Reshaping a nanobody against Armadillo repeat-containing protein 1

The surface this nanobody covered on Armadillo repeat-containing protein 1 was mostly helical, a mix of hydrophobic side chains, glycines and polar or acidic groups. All structures and outcomes here were computed rather than measured, with each change judged from its predicted interface.

The target sequence was: MASAESDALAVVTQLKELASDPMNRRAIVQDQGCLPGLILFLDHSNPQVVYAALLAIRYLAECRANREKLKEELGMMVSLQKVLDQAAGVCVRTLC

The starting nanobody was: QVQLQESGGGLVQAGGSLRLSCAASGTTETPFMAGWYRQAPGKEREFVATILTSGASRYADSVKGRFTISRDNAKNTVYLQMNSLKPEDTAVYYCAVFYYSGGSTLYWGQGTQVTVSS

Co-folded model of the target and the binder:
């Protein structure tokens, strides 16, 4: 089914799975569309989309070279507070 | 308006090969994620393969080692090379692309039929 909610879950699920492979992490963060896309998913109304986006970010942050870029892009996100209220306690601020 | 045109489907004997193509028009933007999904009669659409702009790719377990996704950004085209085809691969194959400018929505093609005879 091609609903906007279903499509968001499909995209962020594939991104999370790609990020789970350490070999992909650097390239994913350097992709011009990746971090803006993750920011949009973190503000999504479906908590499954938000959880998958959080997992993707956690995987990407396991690459130490990515952490400065993630801090720059994610540290300005109002959506991170909303995510902390909805999810099981992942603290992106610590990674920043 | 982004439009996707799939091609390359058809009838093929088990063990054979097909190459699907998906050409995007209506934009010069390269999609940050592209992929292939398929739907067999009476079943839900399932993930087949995906590829990022960087070339990072991922496959469903049922197609690993047989299918290869690739992209040609200059032609704004995504490919799926399907080798060692099985009757179980029979489905309508859909191309999907995701653009940053498109929000949280995938753009879908109309689909191309792949039929694998035993």
């Amino acid at each position: 089914m091609a609903s906007a909610e279903s499509d968001a879950l499909a995209v962020v699920t594939q991104l999370k799975e790609l990020a789970s492979d350490p070999m992909n992490r650097r390239a994913i963060v350097q992709d011009q569309g990746c971090l803006p896309g993750l920011i949009l998913f973190l503000d999504h109304s479906n908590p499954q989309v938000v959880y998958a986006a959080l997992l993707a970010i956690r995987y990407l942050a396991e690459c130490r070279a990515n952490r400065e870029k993630l801090k720059e892009e994610l540290g300005m996100m109002v959506s991170l507070q909303k995510v902390l209220d909805q999810a099981a306690g992942v603290c992106v601020r610590t990674l920043c | 308006q982004v439009q996707l045109q799939e091609s390359g489907g058809g009838l093929v004997q088990a063990g054979g090969s097909l190459r699907l193509s998906c050409a995007a028009s209506g934009t010069t933007e390269t999609p940050f994620m592209a992929g292939w999904y398929r739907q067999a009669p009476g079943k839900e659409r399932e993930f087949v393969a995906t590829i990022l702009t960087s070339g990072a790719s991922r496959y469903a377990d049922s197609v690993k080692g047989r299918f290869t996704i690739s992209r040609d950004n200059a032609k704004n085209t995504v490919y799926l090379q399907m080798n060692s085809l099985k009757p179980e691969d029979t489905a309508v194959y859909y191309c999907a692309v995701f653009y940053y400018s498109g929000g949280s929505t995938l753009y879908w093609g109309q689909g191309t039929q792949v039929t694998v005879s035993s």

Residues were numbered sequentially along each chain, not by an antibody scheme. The binder's CDR1 loop reached from target V11 to C34, CDR2 lay over target Q14, L18 and I28, and CDR3 met target D7, V11, G33 and F41. Each round made replacements in the reference, meaning the best binder so far.

Round 1 tried F32->L + S104->V + L106->V. Binder F32 rested on target D31, G33 and C34, L106 on target D7 and V11, and S104 only grazed the surface. The binder bearing these replacements was predicted to fall far short of the reference. It had no reliable pose, so the responsible contact could not be identified.

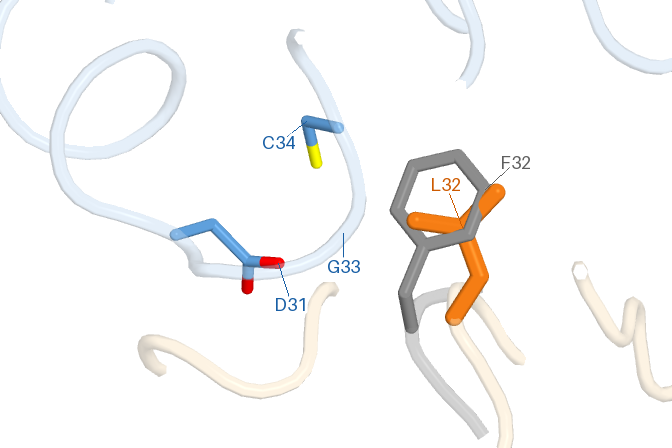
F32->L is shown beside target D31, G33 and C34, with the old side chain gray, the new one orange and target residues blue. Throughout, dashed lines are the polar contacts of just the one model drawn; the text goes by what most predictions agree on, which may be fewer bonds.

Round 2 tried F32->W + T53->I + F98->M. Binder F32 and, faintly, T53 met target D31, while F98 lay against target V11 and F41. Carrying these replacements, the binder formed a weaker predicted interaction than the reference. Its placement was uncertain. Tryptophan may have been too bulky, but it was not tested alone.

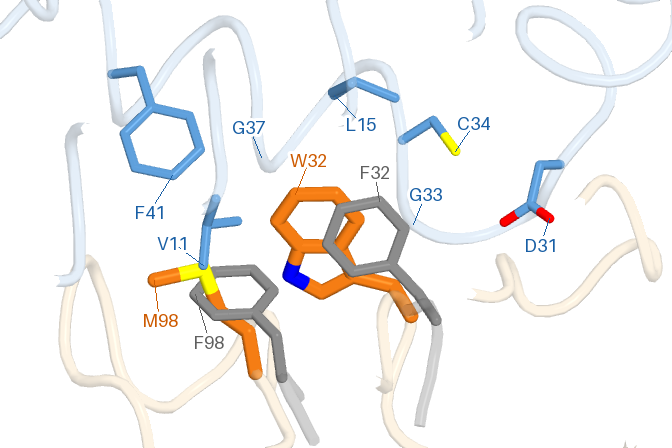
F32->W and F98->M are shown with target V11, D31, G33, C34 and F41.

Round 3 tried S54->G + Y100->W + S104->G. Binder Y100 sat on target G33, and both serines made only glancing contacts. With these replacements, the prediction went, binding would probably be improved, and the variant became the reference. W100 covered target G33, C34, G37 and F41, although F98 lost target F41 and neither new glycine held a steady contact. The target's glycines plausibly left room for a broad ring, but the serine replacements may also have helped.

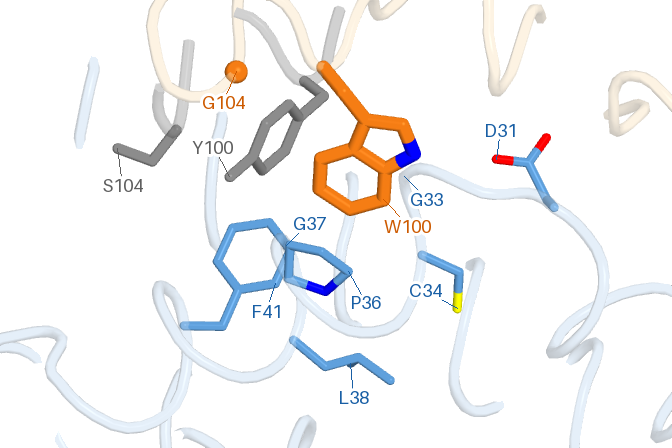
Y100->W and S104->G are shown with target G33, C34, G37 and F41.

Round 4 tried T53->D + F98->V + W100->Y. Binder T53 brushed target D31, F98 met target V11, and W100 covered the patch around target G37. This binder greatly underperformed the reference in the prediction and found no dependable pose. An aspartate near target D31 could have been repelled, and the two smaller side chains may have buried less surface.

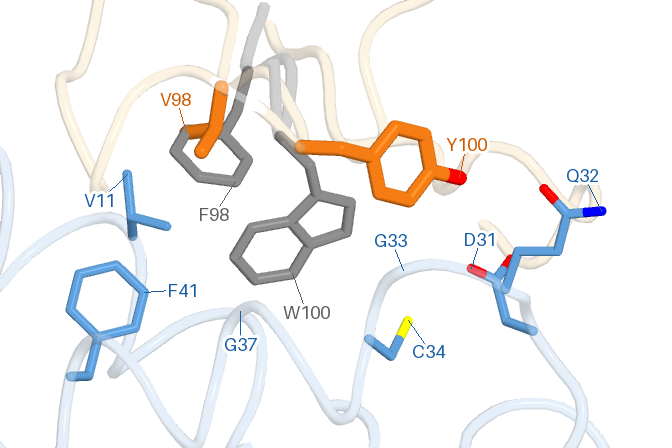
W100->Y and F98->V are shown with target V11, G33, G37 and F41.

Round 5 tried M33->L, where the binder's methionine lay against target V11, Q14 and L15. The modelled interaction roughly matched that of the reference, which was kept. Leucine only skimmed target V11 and Q14, suggesting that methionine's closer fit was not essential.

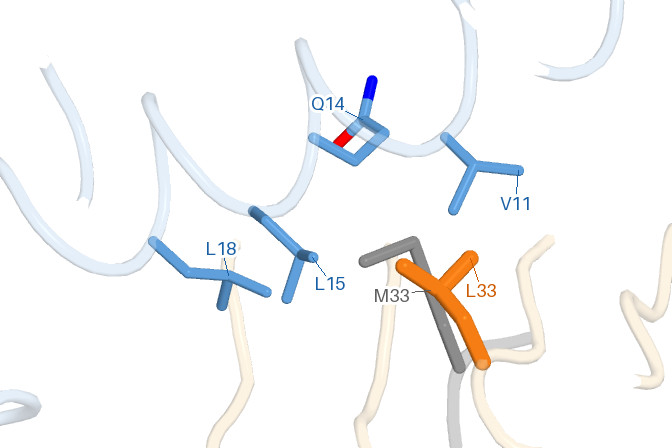
M33->L is shown with target V11, Q14 and L15.

Round 6 tried R58->H + L106->F. Binder R58 hydrogen-bonded to target Q14 and leaned on target E17 and L18, while L106 met target D7 and V11. Binding was expected to be about unchanged, and the pair was not adopted. H58 kept the packing but lost the hydrogen bond, whereas F106 added target A10 and a backbone hydrogen bond to target D7. Loss and gain may have cancelled.

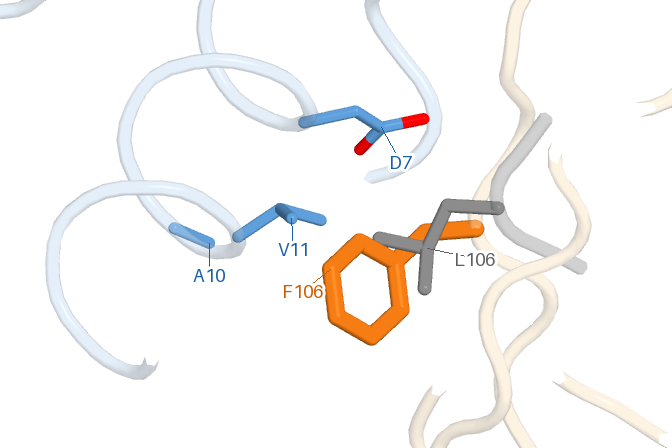
L106->F is shown with target D7, A10 and V11.

Round 7 tried F32->Y + S57->D + F98->P. Binder F32 contacted target L15, D31 and C34, S57 grazed target L18, and F98 met target V11. The resulting binder was predicted to perform like the reference, which stayed. Y32 rested on target G33 and C34, while D57 and P98 kept their predecessors' partners. Tyrosine apparently could stand in for phenylalanine in this combination.

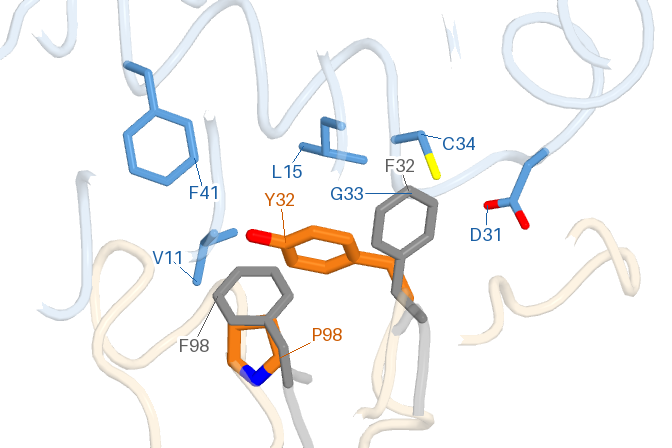
F32->Y and F98->P are shown with target V11, G33 and C34.

Round 8 tried F98->I + W100->Q + G103->W. In the binder's CDR3, F98 met target V11, W100 covered target G33, C34, G37 and F41, and G103 brushed target L40. The computed interaction was far weaker than that of the reference, with no trustworthy pose. Polar glutamine may have suited this patch poorly, or the new tryptophan may have disturbed the loop.

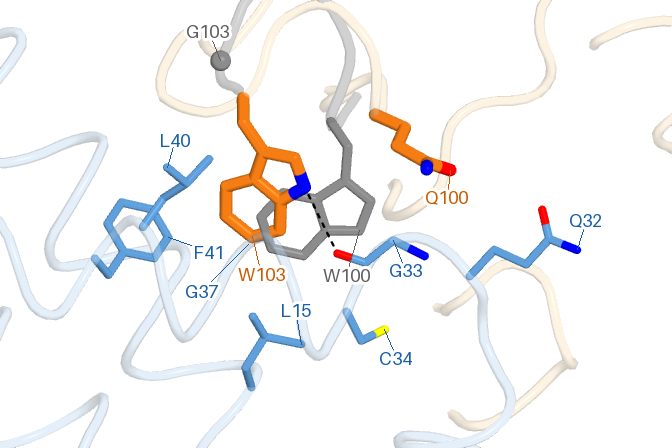
G103->W and W100->Q are shown with target G33, G37, L40 and F41.

Round 9 tried T50->N + L52->M. Both binder residues lay on target L18, and L52 also reached target I28. If these replacements were made, binding would be expected to suffer, so the reference stood. Yet N50 hydrogen-bonded to target Q14, M52 added target L15, D31 and C34, and binder T53 gained a backbone hydrogen bond to target D31. The contacts did not explain the decline.

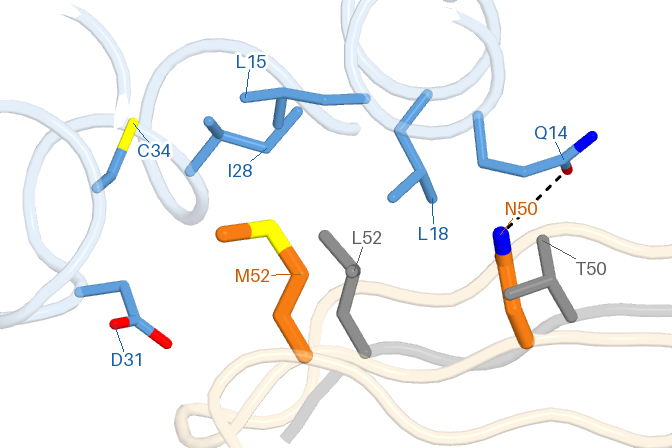
L52->M and T50->N are shown with target Q14, L18, I28 and D31.

Round 10 tried T50->L + R58->K + W100->M. Binder T50 met target L18, R58 hydrogen-bonded to target Q14, and W100 lay around target G37. The binder bearing all three fell far below the reference in predicted binding and could not be placed reliably. Losing arginine's reach or tryptophan's flat face might have mattered, but the effects were inseparable.

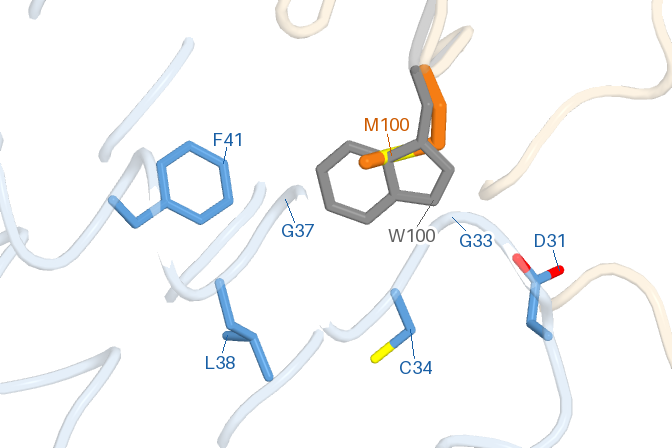
W100->M is shown near target G33, G37 and F41, with the variant laid onto the earlier design's pose.

Round 11 tried G103->L, at a binder position just within reach of target L40. Carrying leucine, the binder formed a predicted interaction on a par with the reference, and glycine stayed. The contact with target L40 remained marginal, so the extra side chain probably buried little.

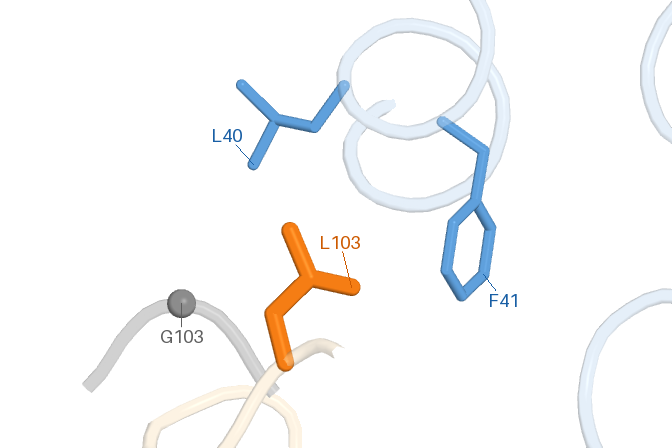
G103->L is shown near target L40 and F41, with the old binder laid onto the new pose.

Round 12 tried S57->T, where the binder's serine lightly touched target L18. The prediction was that binding would be compromised, leaving the reference in place. Threonine touched target L18 just as lightly, and the contacts offered no reason for the loss.

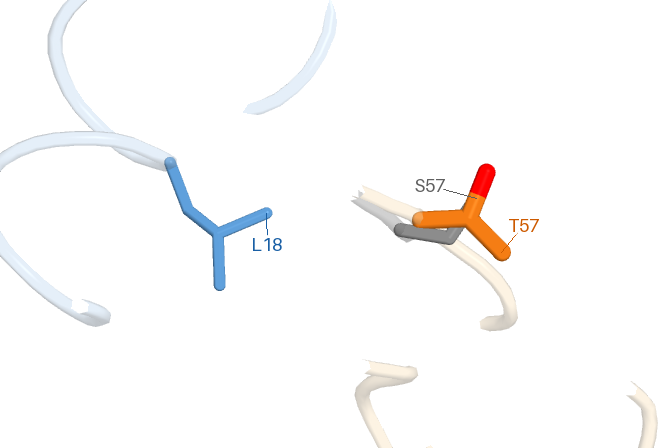
S57->T is shown with target L18.

Round 13 tried T50->N + A56->I + L106->E. Binder T50 lay on target L18, A56 skimmed target L18 and N24, and L106 met target D7 and V11. This binder was predicted to underperform the reference by a wide margin, and no clear pose emerged. Glutamate beside an acid and a hydrophobic residue was one plausible cause.

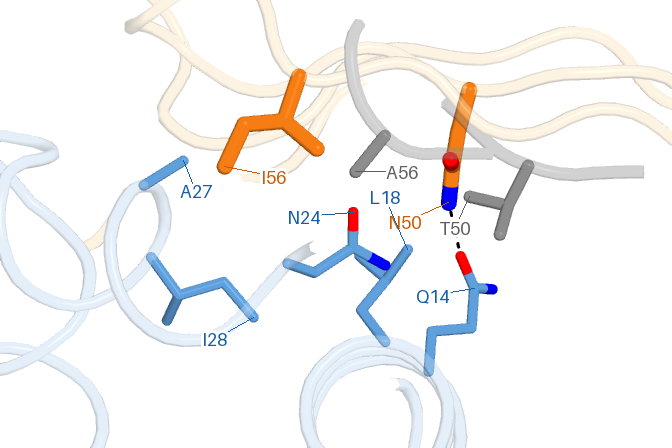
A56->I and T50->N are shown with target Q14, L18, N24 and I28.

Round 14 tried S57->T + W100->V. Binder S57 grazed target L18, and W100 covered target G33, C34, G37 and F41. Carrying this pair, the binder formed a far stronger predicted interaction and became the reference. V100 settled on target P36, while T57 only brushed target L18 and N24. Binder F98 regained target F41, and T53 gained a backbone hydrogen bond to target D31. Since S57->T alone had been unfavorable, the gain pointed to valine, whose compact shape may have let the binder seat itself better.

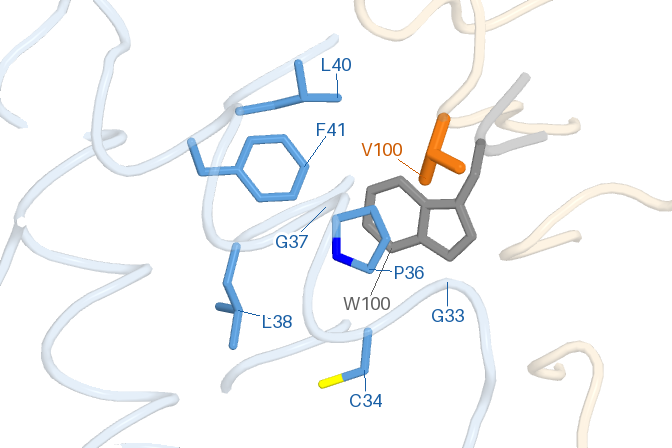
W100->V is shown with target G33, P36, G37, L40 and F41.

Round 15 tried F32->L + T53->S. Binder F32 lay against target L15, D31, G33 and C34, and T53 had its backbone hydrogen bond to target D31. With these replacements, modelled binding was impaired, and neither was kept. S53 still hydrogen-bonded to target D31, but L32 held only target G33 and C34. Binder T50 lost target L18, and L52 traded target I28 for L15. The aromatic ring may have helped position the neighboring CDR2.

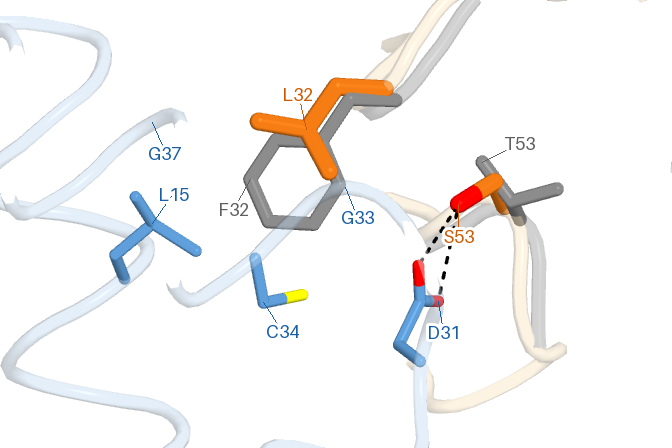
F32->L and T53->S are shown with target L15, D31, G33 and C34.

Round 16 tried A56->V, where the binder's alanine scarcely reached target L18, N24 and I28. The binder bearing valine was predicted to outperform the reference and took its place. V56 fitted against target N24, A27 and I28. This replacement came alone, and its added methyl groups probably filled space that alanine had left open.

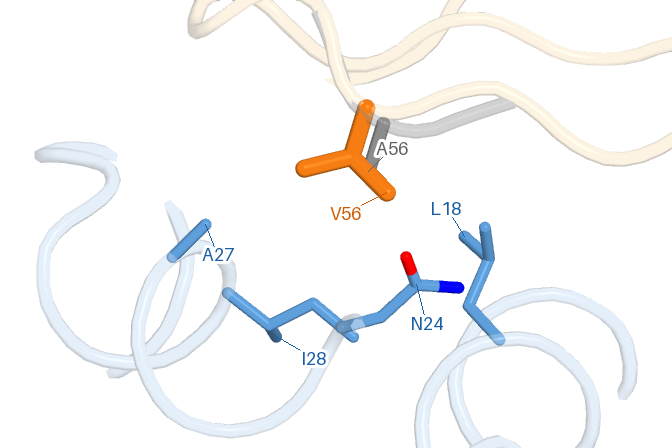
A56->V is shown with target L18, N24, A27 and I28.

Round 17 tried F32->Y + L52->D + V56->T. Binder F32 met target D31, G33 and C34, L52 lay on target L18 and I28, and V56 on target N24, A27 and I28. The predicted interaction was much weaker than that of the reference, and the pose was unresolved. A charge facing the hydrophobic target L18 and I28 seemed the likeliest cost, though it was not isolated.

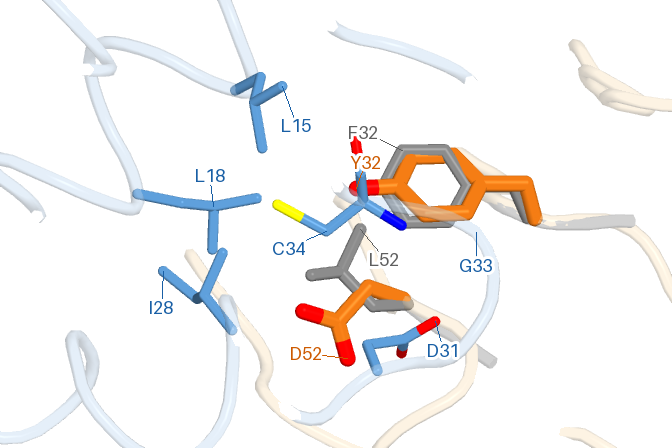
F32->Y and L52->D are shown near target L18, I28, D31 and C34, with the variant laid onto the earlier design's pose.

Round 18 tried F32->N + V100->S. Binder F32 rested on target D31, G33 and C34, and V100 on target P36 and L40. If both were replaced, binding would be expected to suffer severely, so the reference remained. N32 kept only target G33, S100 made just faint contacts, and binder L52 and V56 both lost target I28, although L52 gained target C34. The small polar groups probably could not replace the hydrophobic packing.

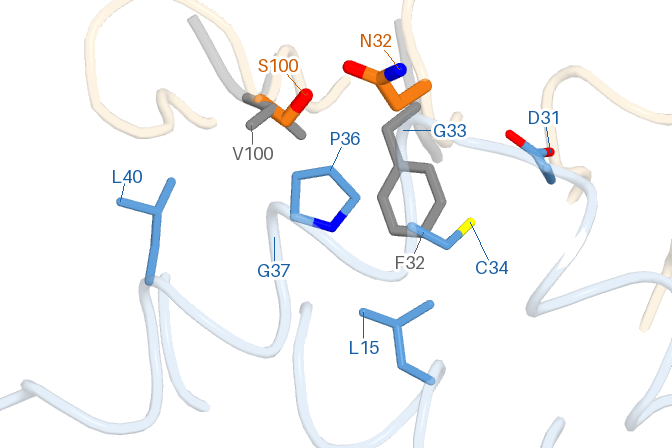
V100->S and F32->N are shown with target G33, C34, P36 and L40.

Round 19 tried M33->L on the current reference, where methionine still met target V11, Q14 and L15. The binder bearing it was predicted to perform like the reference, and methionine was retained. Leucine again only skimmed target V11 and Q14, while binder F32 picked up target L15, perhaps in compensation.

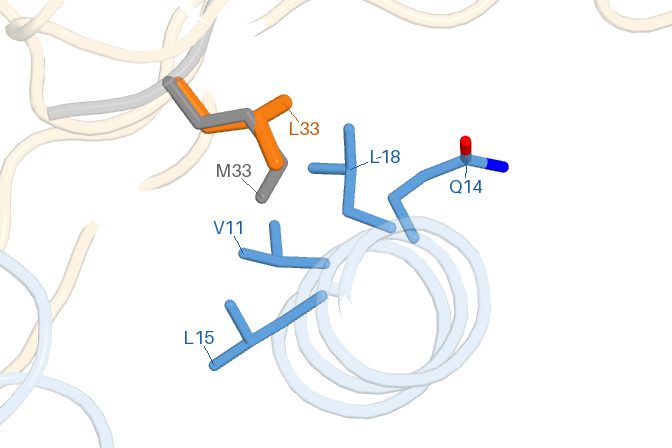
M33->L is shown with target V11, Q14, L15 and L18.

The best design overall came from round 16. It carried S54->G + A56->V + S57->T + Y100->V + S104->G relative to the start and was predicted to bind far better, with a confidently modelled interface.

Its sequence was: QVQLQESGGGLVQAGGSLRLSCAASGTTETPFMAGWYRQAPGKEREFVATILTGGVTRYADSVKGRFTISRDNAKNTVYLQMNSLKPEDTAVYYCAVFYVSGGGTLYWGQGTQVTVSS

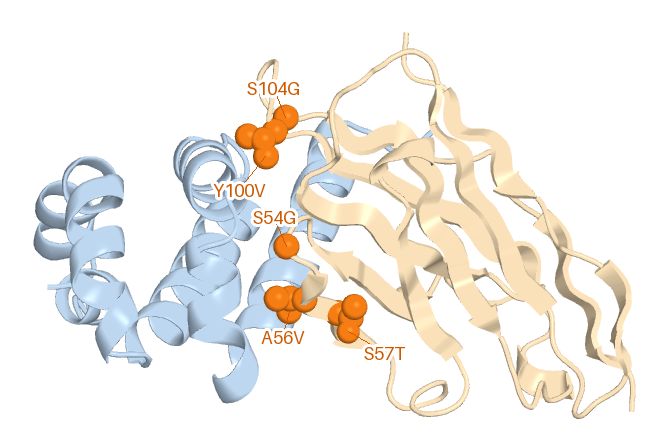
The whole final complex is shown with the target pale blue, the binder pale orange and side chains differing from the start as orange spheres.

What the predictions favored on this target was hydrophobic packing of a suitable size. The clearest evidence was for valine at binder position 100, against target P36 and L40, and valine at 56, against target N24, A27 and I28. Combined replacements also suggested keeping phenylalanine, or possibly tyrosine, at 32 over target G33 and C34, and leucine at 52 on target L18 and I28.

Around these, binder M33, F98 and L106 gathered on target V11, and each tolerated another nonpolar residue in at least one setting. Binder F47 and T50 rested on target Q14 and L18 respectively. Hydrogen bonds joined binder R58 to target Q14, and backbone hydrogen bonds joined binder T53 and G54 to target D31.

The predictions disfavored combinations with acids at binder positions 52, 53 or 106, with leucine, asparagine or tryptophan at 32, or with glutamine, serine or methionine at 100. Additional contacts did not reliably help, and at position 100 the predictions preferred a compact valine to a tryptophan that touched more of the target.